The target was an FAD-binding FR-type domain-containing protein from Clostridium thermobutyricum.

Target sequence: MKNKIQINDLPTYYWKGFKDFVVYKKDYESDSVVSIYIKPKDGSKITLPKPGQFVGIRFNNLIRLYNISCIPNTDFYRLTIDLIENGKMSNYISNTIQIGDTIECTVPKGKVLM

Starting minibinder sequence: QKPLTLEEINDIIGLLEELLRKAKEHKEKYGQENLEKIINQLAIMIVLFAYAAPDPNNIMGDLNIILDRIQSAKSVDELIRVLEDLIAEFKRRQ

Modelled complex:
């Protein structure tokens, strides 16, 4: 009988500060909601996030905090940006980020949501 | 969206006062020079504050507003005024 993979059995990867990621997918979920999909530029795995955690993002020397919106995994993060809730800076960032761009990302931090 | 607790408001005021002290120290030493460096230093202090917060998801929107305001400053003097304005804004929410 084959057991399902437990999340705590997956490899965990850590880095200090900001690490280079590439935007490989960008979806407009609605007129006011954008998702970007990012993975490490060097092909490494990512820290497995917990539900409700956030990352710090740096793009064009601007820093913002975004919640991780994907099912936890070690391959990519999805960040979903609500343009109404996040004001003009988030609109600028979301409109300027293109597939192929480099953005910098911290490890996930924050309180686990229950 | 939950309103900020009084403790959260007070902690953010404390952060802003520390950011203001750092900006004033920078002005004393470097004048208006190295604006990008001081803004980046303050932004990293905000990220570290979020890491240490008891409920960072509840304050993340306010921290992003602060980040947006300081990163838009065009001089060290403007950065100082922005921080003073933010402190006054949060004190009114007490």
């Amino acid at each position: 009988m084959k057991n399902k993979i437990q999340i705590n059995d997956l490899p965990t990867y850590y880095w200090k500060g900001f690490k280079d990621f590439v935007v490989y997918k960008k979806d407009y979920e609605s007129d006011s909601v954008v998702s970007i999909y990012i993975k490490p530029k060097d092909g490494s795995k990512i820290t497995l996030p917990k539900p409700g955690q956030f990352v710090g993002i740096r793009f064009n020397n601007l820093i913002r905090l975004y919640n991780i919106s994907c099912i936890p995994n070690t391959d990519f993060y999805r960040l979903t940006i609500d343009l109404i809730e996040n004001g003009k800076m988030s609109n600028y960032i979301s409109n300027t980020i293109q597939i192929g761009d480099t953005i910098e990302c911290t490890v996930p931090k924050g309180k686990v949501l229950m | 969206q939950k309103p900020l607790t009084l403790e959260e408001i007070n902690d953010i005021i404390g952060l802003l006062e520390e950011l203001l002290r750092k900006a004033k120290e920078h002005k004393e030493k470097y004048g208006q020079e190295n604006l990008e460096k001081i803004i980046n230093q303050l932004a990293i202090m905000i990220v570290l504050f979020a890491y240490a917060a008891p409920d960072p998801n509840n304050i993340m929107g306010d921290l992003n507003i602060i980040l947006d305001r300081i990163q838009s400053a065009k001089s060290v003097d403007e950065l100082i005024r922005v921080l003073e304005d933010l402190i006054a804004e949060f004190k009114r929410r007490q």

All structures were modelled, and every effect on binding was predicted from them rather than measured.

## Trial 1: Q1K

The swap Q1K, at the binder's N-terminus, was predicted to be tolerated, with no real gain. Glutamine had made no lasting contact, and lysine only grazed target E85, despite their opposite charges. The starting design remained the parent, the best design so far and the basis for the next swap.

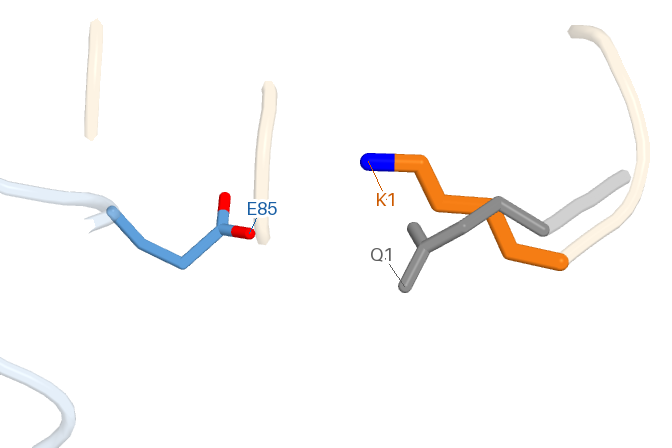
Q1K near target E85, with the old binder laid onto the new pose, the old side chain in gray, the new one in orange and the target residue in blue. Each close-up shows one of several predicted models, with close polar atoms joined by dashes; only those that persist from model to model count as bonds in the text.

## Trial 2: N40Q

With N40Q, in the binder's second helix, predicted affinity was higher. Both asparagine and glutamine hydrogen-bonded to target R58, so the contacts alone did not explain the gain. The extra methylene may have let the amide meet the arginine with less strain. This design became the parent.

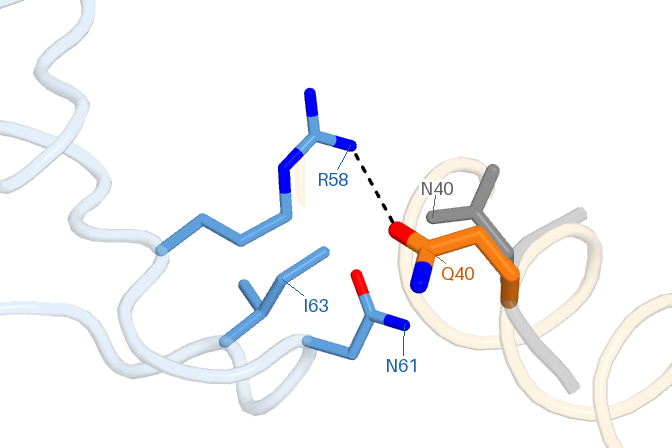
N40Q with target R58, N61 and I63.

## Trial 3: P54D

P54D, in the loop between the binder's second and third helices, left predicted affinity about the same. Proline had only brushed target K111, whereas aspartate hydrogen-bonded to it through its own backbone, and binder V47 settled against target L65. These added contacts brought no clear benefit, and the swap was not kept.

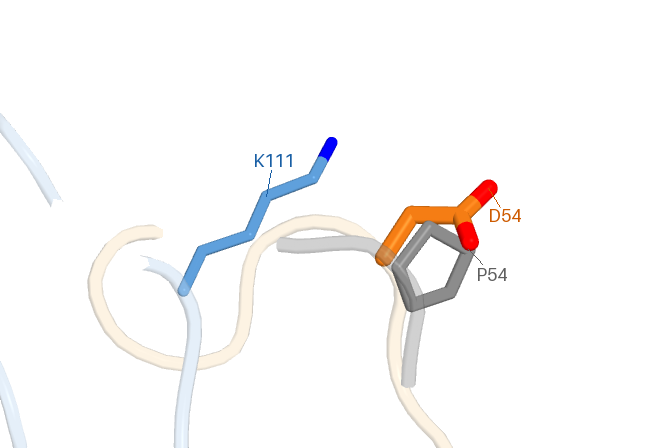
P54D beside target K111.

## Trial 4: K29R

By the model, K29R made the design neither more nor less likely to bind. The swap preserved a positive charge in the first helix, at a position where neither side chain steadily engaged the target. The parent was unchanged.

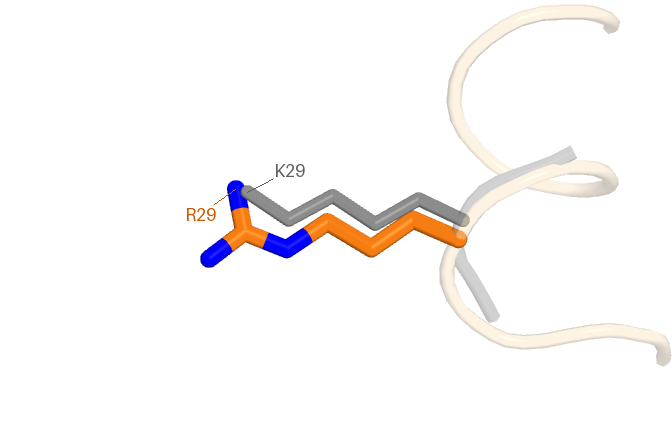
K29R, with no target residue close enough to be drawn.

## Trial 5: D55T

The loop swap D55T was predicted to be tolerated, though not advantageous. Neither aspartate nor threonine held a contact with the target, which suggested that this negative charge mattered little to recognition. The parent kept D55.

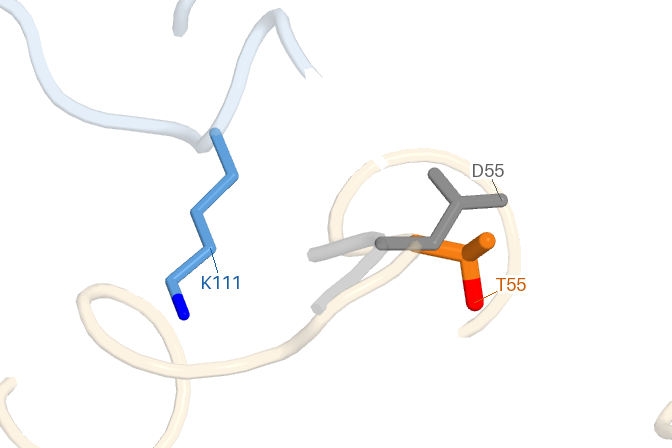
D55T near target K111.

## Trial 6: N64V

N64V, in the third helix, was predicted to be severely damaging. Binder N64 had lain against target R64 and L65 and hydrogen-bonded to the L65 backbone. With valine, the binder could not be placed reliably, so the cause could only be inferred: valine has no polar side-chain group to offer that backbone, and its branched shape suits helices poorly. The swap was discarded.

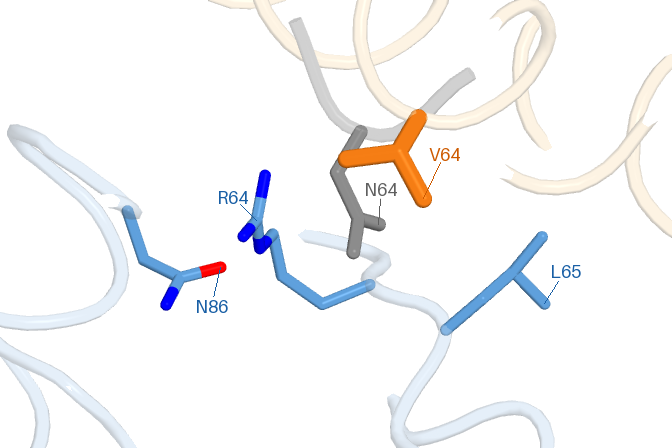
N64V with target R64, L65 and N86.

## Trial 7: M60H

Predicted affinity was lower after M60H, also in the third helix. Methionine had stretched across target F54, L65, Y66 and N67. Histidine still touched F54 and L65 and formed a hydrogen bond to N67, but no longer reached Y66. A rigid, polar ring probably covered this largely hydrophobic patch less well than a flexible thioether chain, and binder M60 stayed.

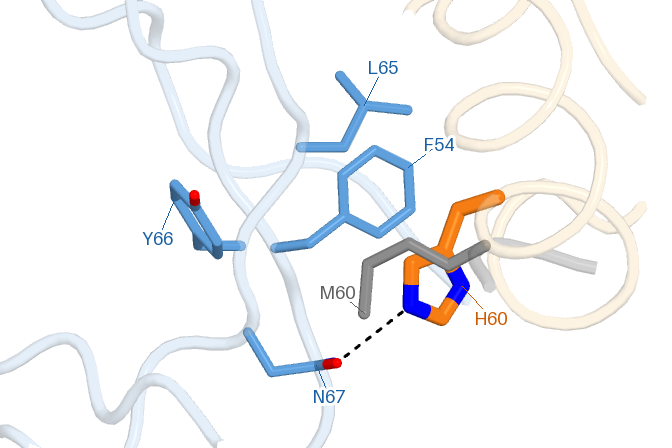
M60H against target F54, L65, Y66 and N67.

## Trial 8: N64H

N64H made the design less likely to bind, by the model. Histidine preserved the asparagine's contacts, including the bond to the target L65 backbone, and added hydrogen bonding to target R64 and packing against Y66. Nearby, however, binder M60, L63 and L67 lost their packing against target N67, L65 and I63, respectively. The larger ring seemed to fit at its neighbours' expense, and the parent stood.

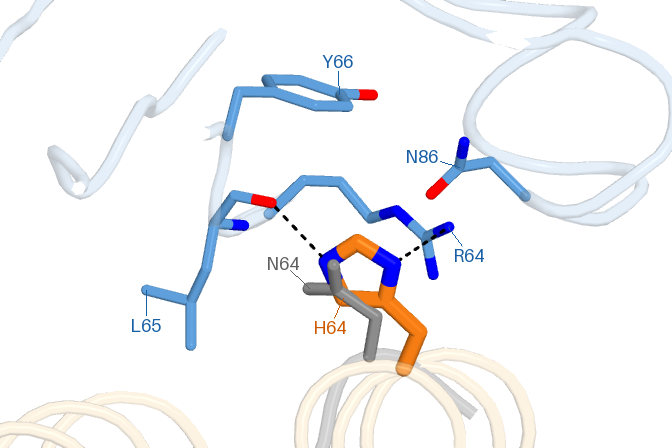
N64H with target R64, L65, Y66 and N86.

## Trial 9: N64Y

With N64Y, predicted affinity was far lower. No trustworthy binding arrangement emerged, leaving no new contacts to interpret, although tyrosine may have been too bulky to lie against target R64 and L65. Together, the swaps here suggested a need for both the compactness and the polarity of asparagine, which was retained.

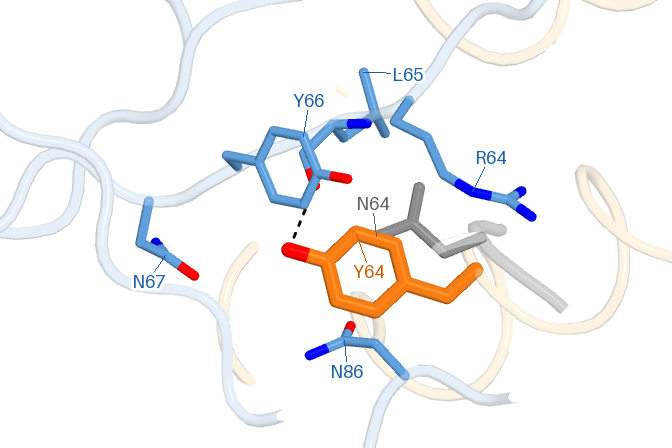
N64Y with target R64, L65, Y66, N67 and N86.

## Trial 10: Y51I

Y51I, in the second helix, was predicted to be damaging. Tyrosine had rested against target F54, T106 and K109 and hydrogen-bonded to T106, while isoleucine reached only K109. The shorter aliphatic chain apparently replaced neither the ring's broad surface nor its hydroxyl group. The parent kept Y51.

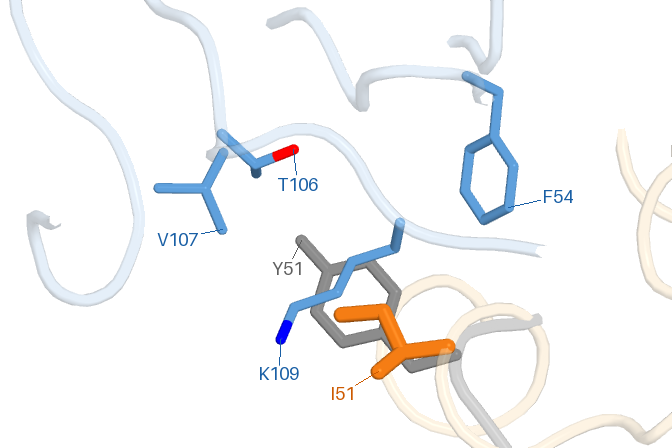
Y51I with target F54, T106, V107 and K109.

## Trial 11: L67A

The third-helix swap L67A lowered predicted affinity. Leucine had packed against target I63, which alanine scarcely reached. Binder D68 also lost its packing against target R64, although binder V47 gained contact with target L65. Reduced hydrophobic cover over I63 was the likely cost, and the swap was dropped.

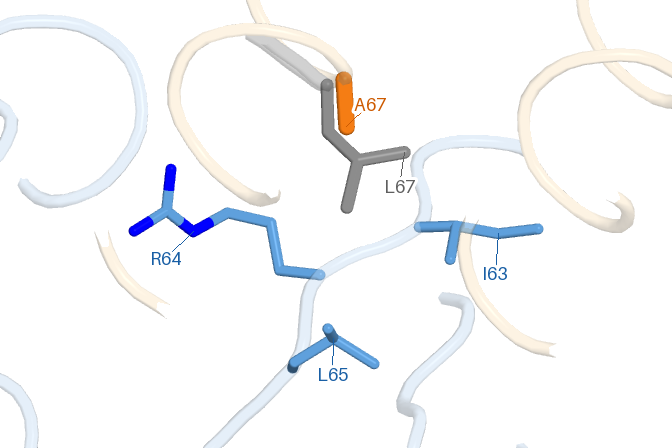
L67A opposite target I63, R64 and L65.

## Trial 12: M45K

M45K, in the second helix, made the design more likely to bind, by the model. Neither residue made a persistent contact with the target, so the interface offered no direct explanation. Lysine may have better suited a solvent-facing position, or helped through overall charge. The swap joined N40Q in the new parent.

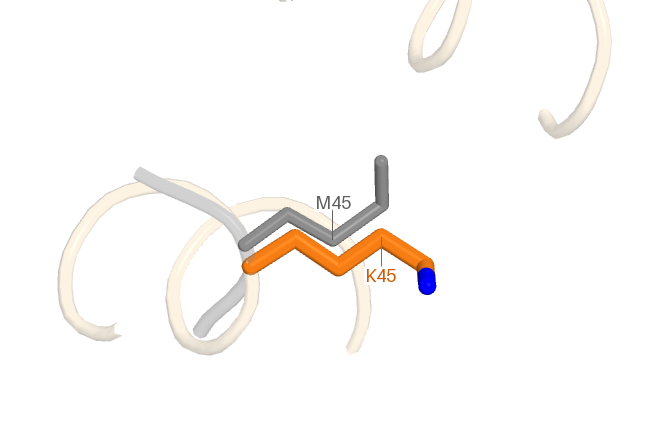
M45K, with no target residue near enough to be shown.

## Trial 13: L63V

L63V, in the third helix, was predicted to be advantageous. Valine packed against target L65, as leucine had, while target F54 gained contact with binder N57 and lost it with binder A50. The smaller side chain may have let the helix settle differently while preserving the hydrophobic contact. The parent now carried N40Q/M45K/L63V.

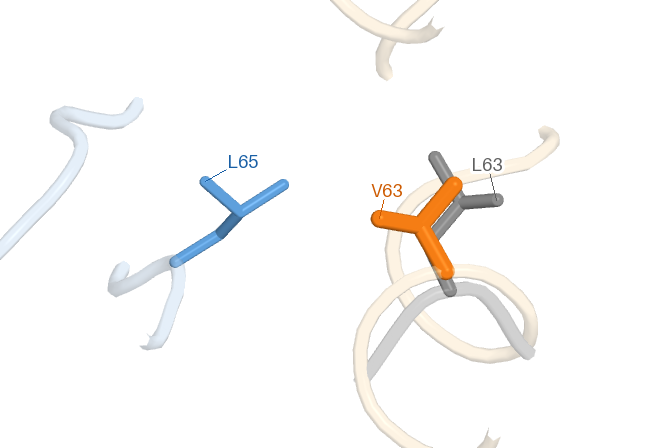
L63V against target L65.

## Trial 14: P56V

Predicted affinity was much lower with P56V, at the start of the third helix. Proline had nestled against target F54 and G110, and valine kept only F54. Elsewhere, binder A50 replaced binder N57 against F54, and N57 gained a hydrogen bond to target N67. Binder Q40 lost a bond it made in the parent to the backbone of target N61. Proline's rigid ring probably helped set the angle of the whole binder, and it was retained.

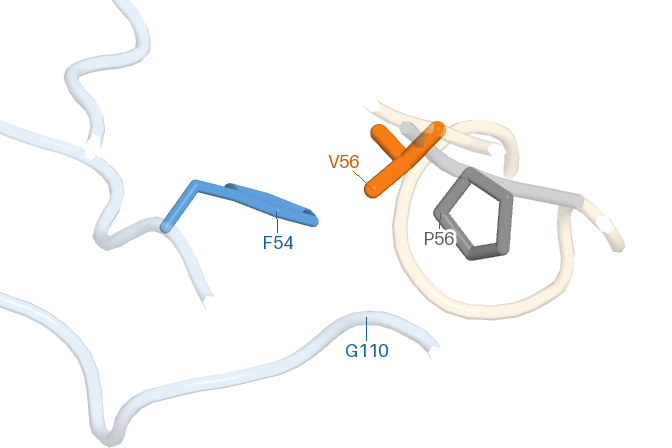
P56V with target F54 and G110.

## Trial 15: Q71F

By the model, Q71F, late in the third helix, left the design far less likely to bind. Glutamine had touched target L62 and hydrogen-bonded to the backbone of target I63. Phenylalanine spread over target N61, L62 and I63 but could not supply that bond. Wider packing appeared to be a poor substitute for a polar partner to the strand, and the swap was rejected.

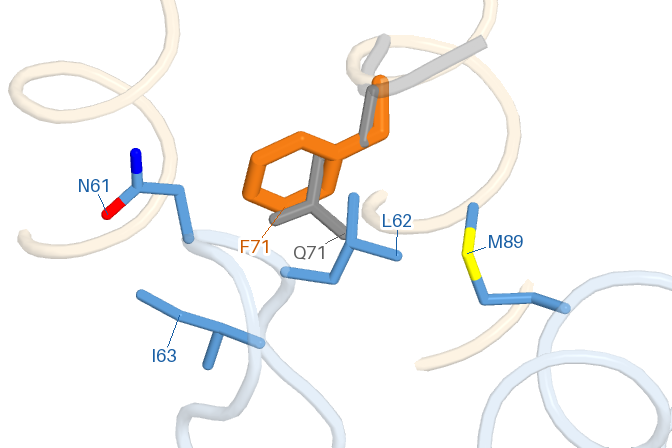
Q71F with target N61, L62, I63 and M89.

## Trial 16: A43W

The second-helix swap A43W was predicted to be highly damaging. Alanine had sat directly against target I63, and with tryptophan the modelling gave no dependable complex. An indole ring plausibly could not fit where a methyl group had sufficed. The parent kept A43.

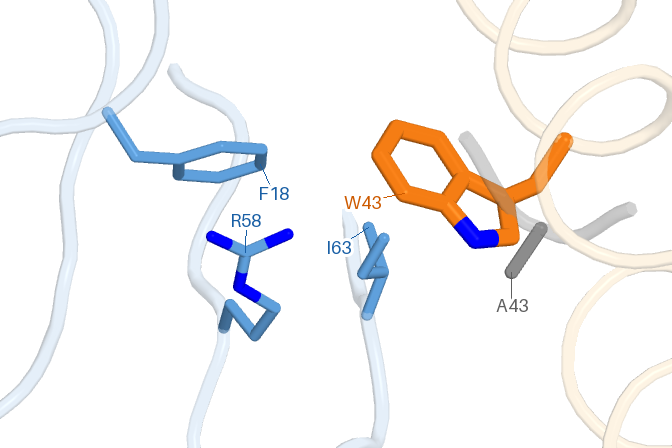
A43W with target F18, R58 and I63.

## Trial 17: N57M

After N57M, early in the third helix, predicted affinity was sharply lower. Asparagine had hydrogen-bonded to the backbones of target G52 and K111 while touching target F54. Methionine merely lay against target G52 and N67. Losing the polar bridge between the target's loops was the probable cause, and the swap was not carried forward.

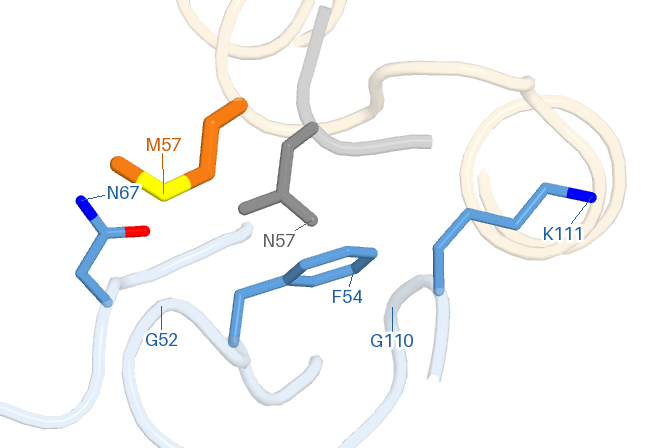
N57M with target G52, F54, N67, G110 and K111.

## Trial 18: Q71L

Q71L was predicted to be strongly damaging. Leucine packed against target L62 and I63 but lacked glutamine's bond to the I63 backbone. Because leucine is close to glutamine in size, the result pointed to the missing bond, more than bulk, as the fault it shared with phenylalanine. Binder Q71 stayed.

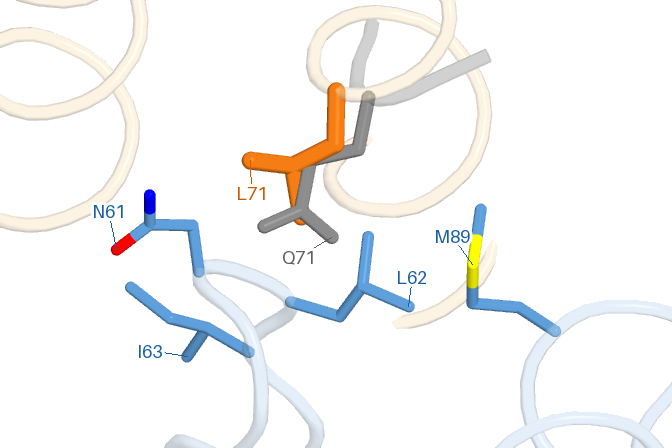
Q71L with target N61, L62, I63 and M89.

## The final design

The best design carried N40Q/M45K/L63V, and its predicted affinity was far higher than that of the starting design. Its interface was modelled with confidence.

Final sequence: QKPLTLEEINDIIGLLEELLRKAKEHKEKYGQENLEKIIQQLAIKIVLFAYAAPDPNNIMGDVNIILDRIQSAKSVDELIRVLEDLIAEFKRRQ

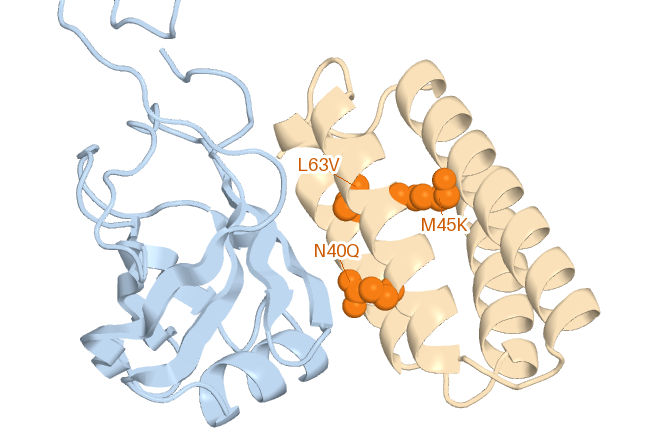
The whole final complex, with the target in pale blue, the binder in pale orange and the side chains of N40Q/M45K/L63V as orange spheres.

## What the target wanted

The predictions favored a binder that laid its third helix along the target's L62–N67 strand and neighbouring loops, with amide side chains bonding to the target backbone. Binder N57 met target G52 and K111, binder N64 met target L65, and binder Q71 met target I63. Every hydrophobic replacement tried at these positions carried a large predicted cost. On the second helix, glutamine was preferred to asparagine at position 40, facing target R58.

Around these polar anchors, the predictions favored closely fitted packing: rigid P56, flexible M60 and aromatic, hydrogen-bonding Y51 around target F54, small A43 and larger L67 against target I63, and compact V63 against target L65. Binder V47 also touched target L65, and binder D68 formed a salt bridge with target R64, but neither was varied. Away from the contacts, lysine was preferred to methionine at binder position 45, for reasons that remained unclear.

By the model, the changes to avoid were removing the backbone-binding amides, adding bulk at binder positions 43 or 64, and giving up the packing of binder Y51, P56, M60 or L67, even in exchange for new contacts.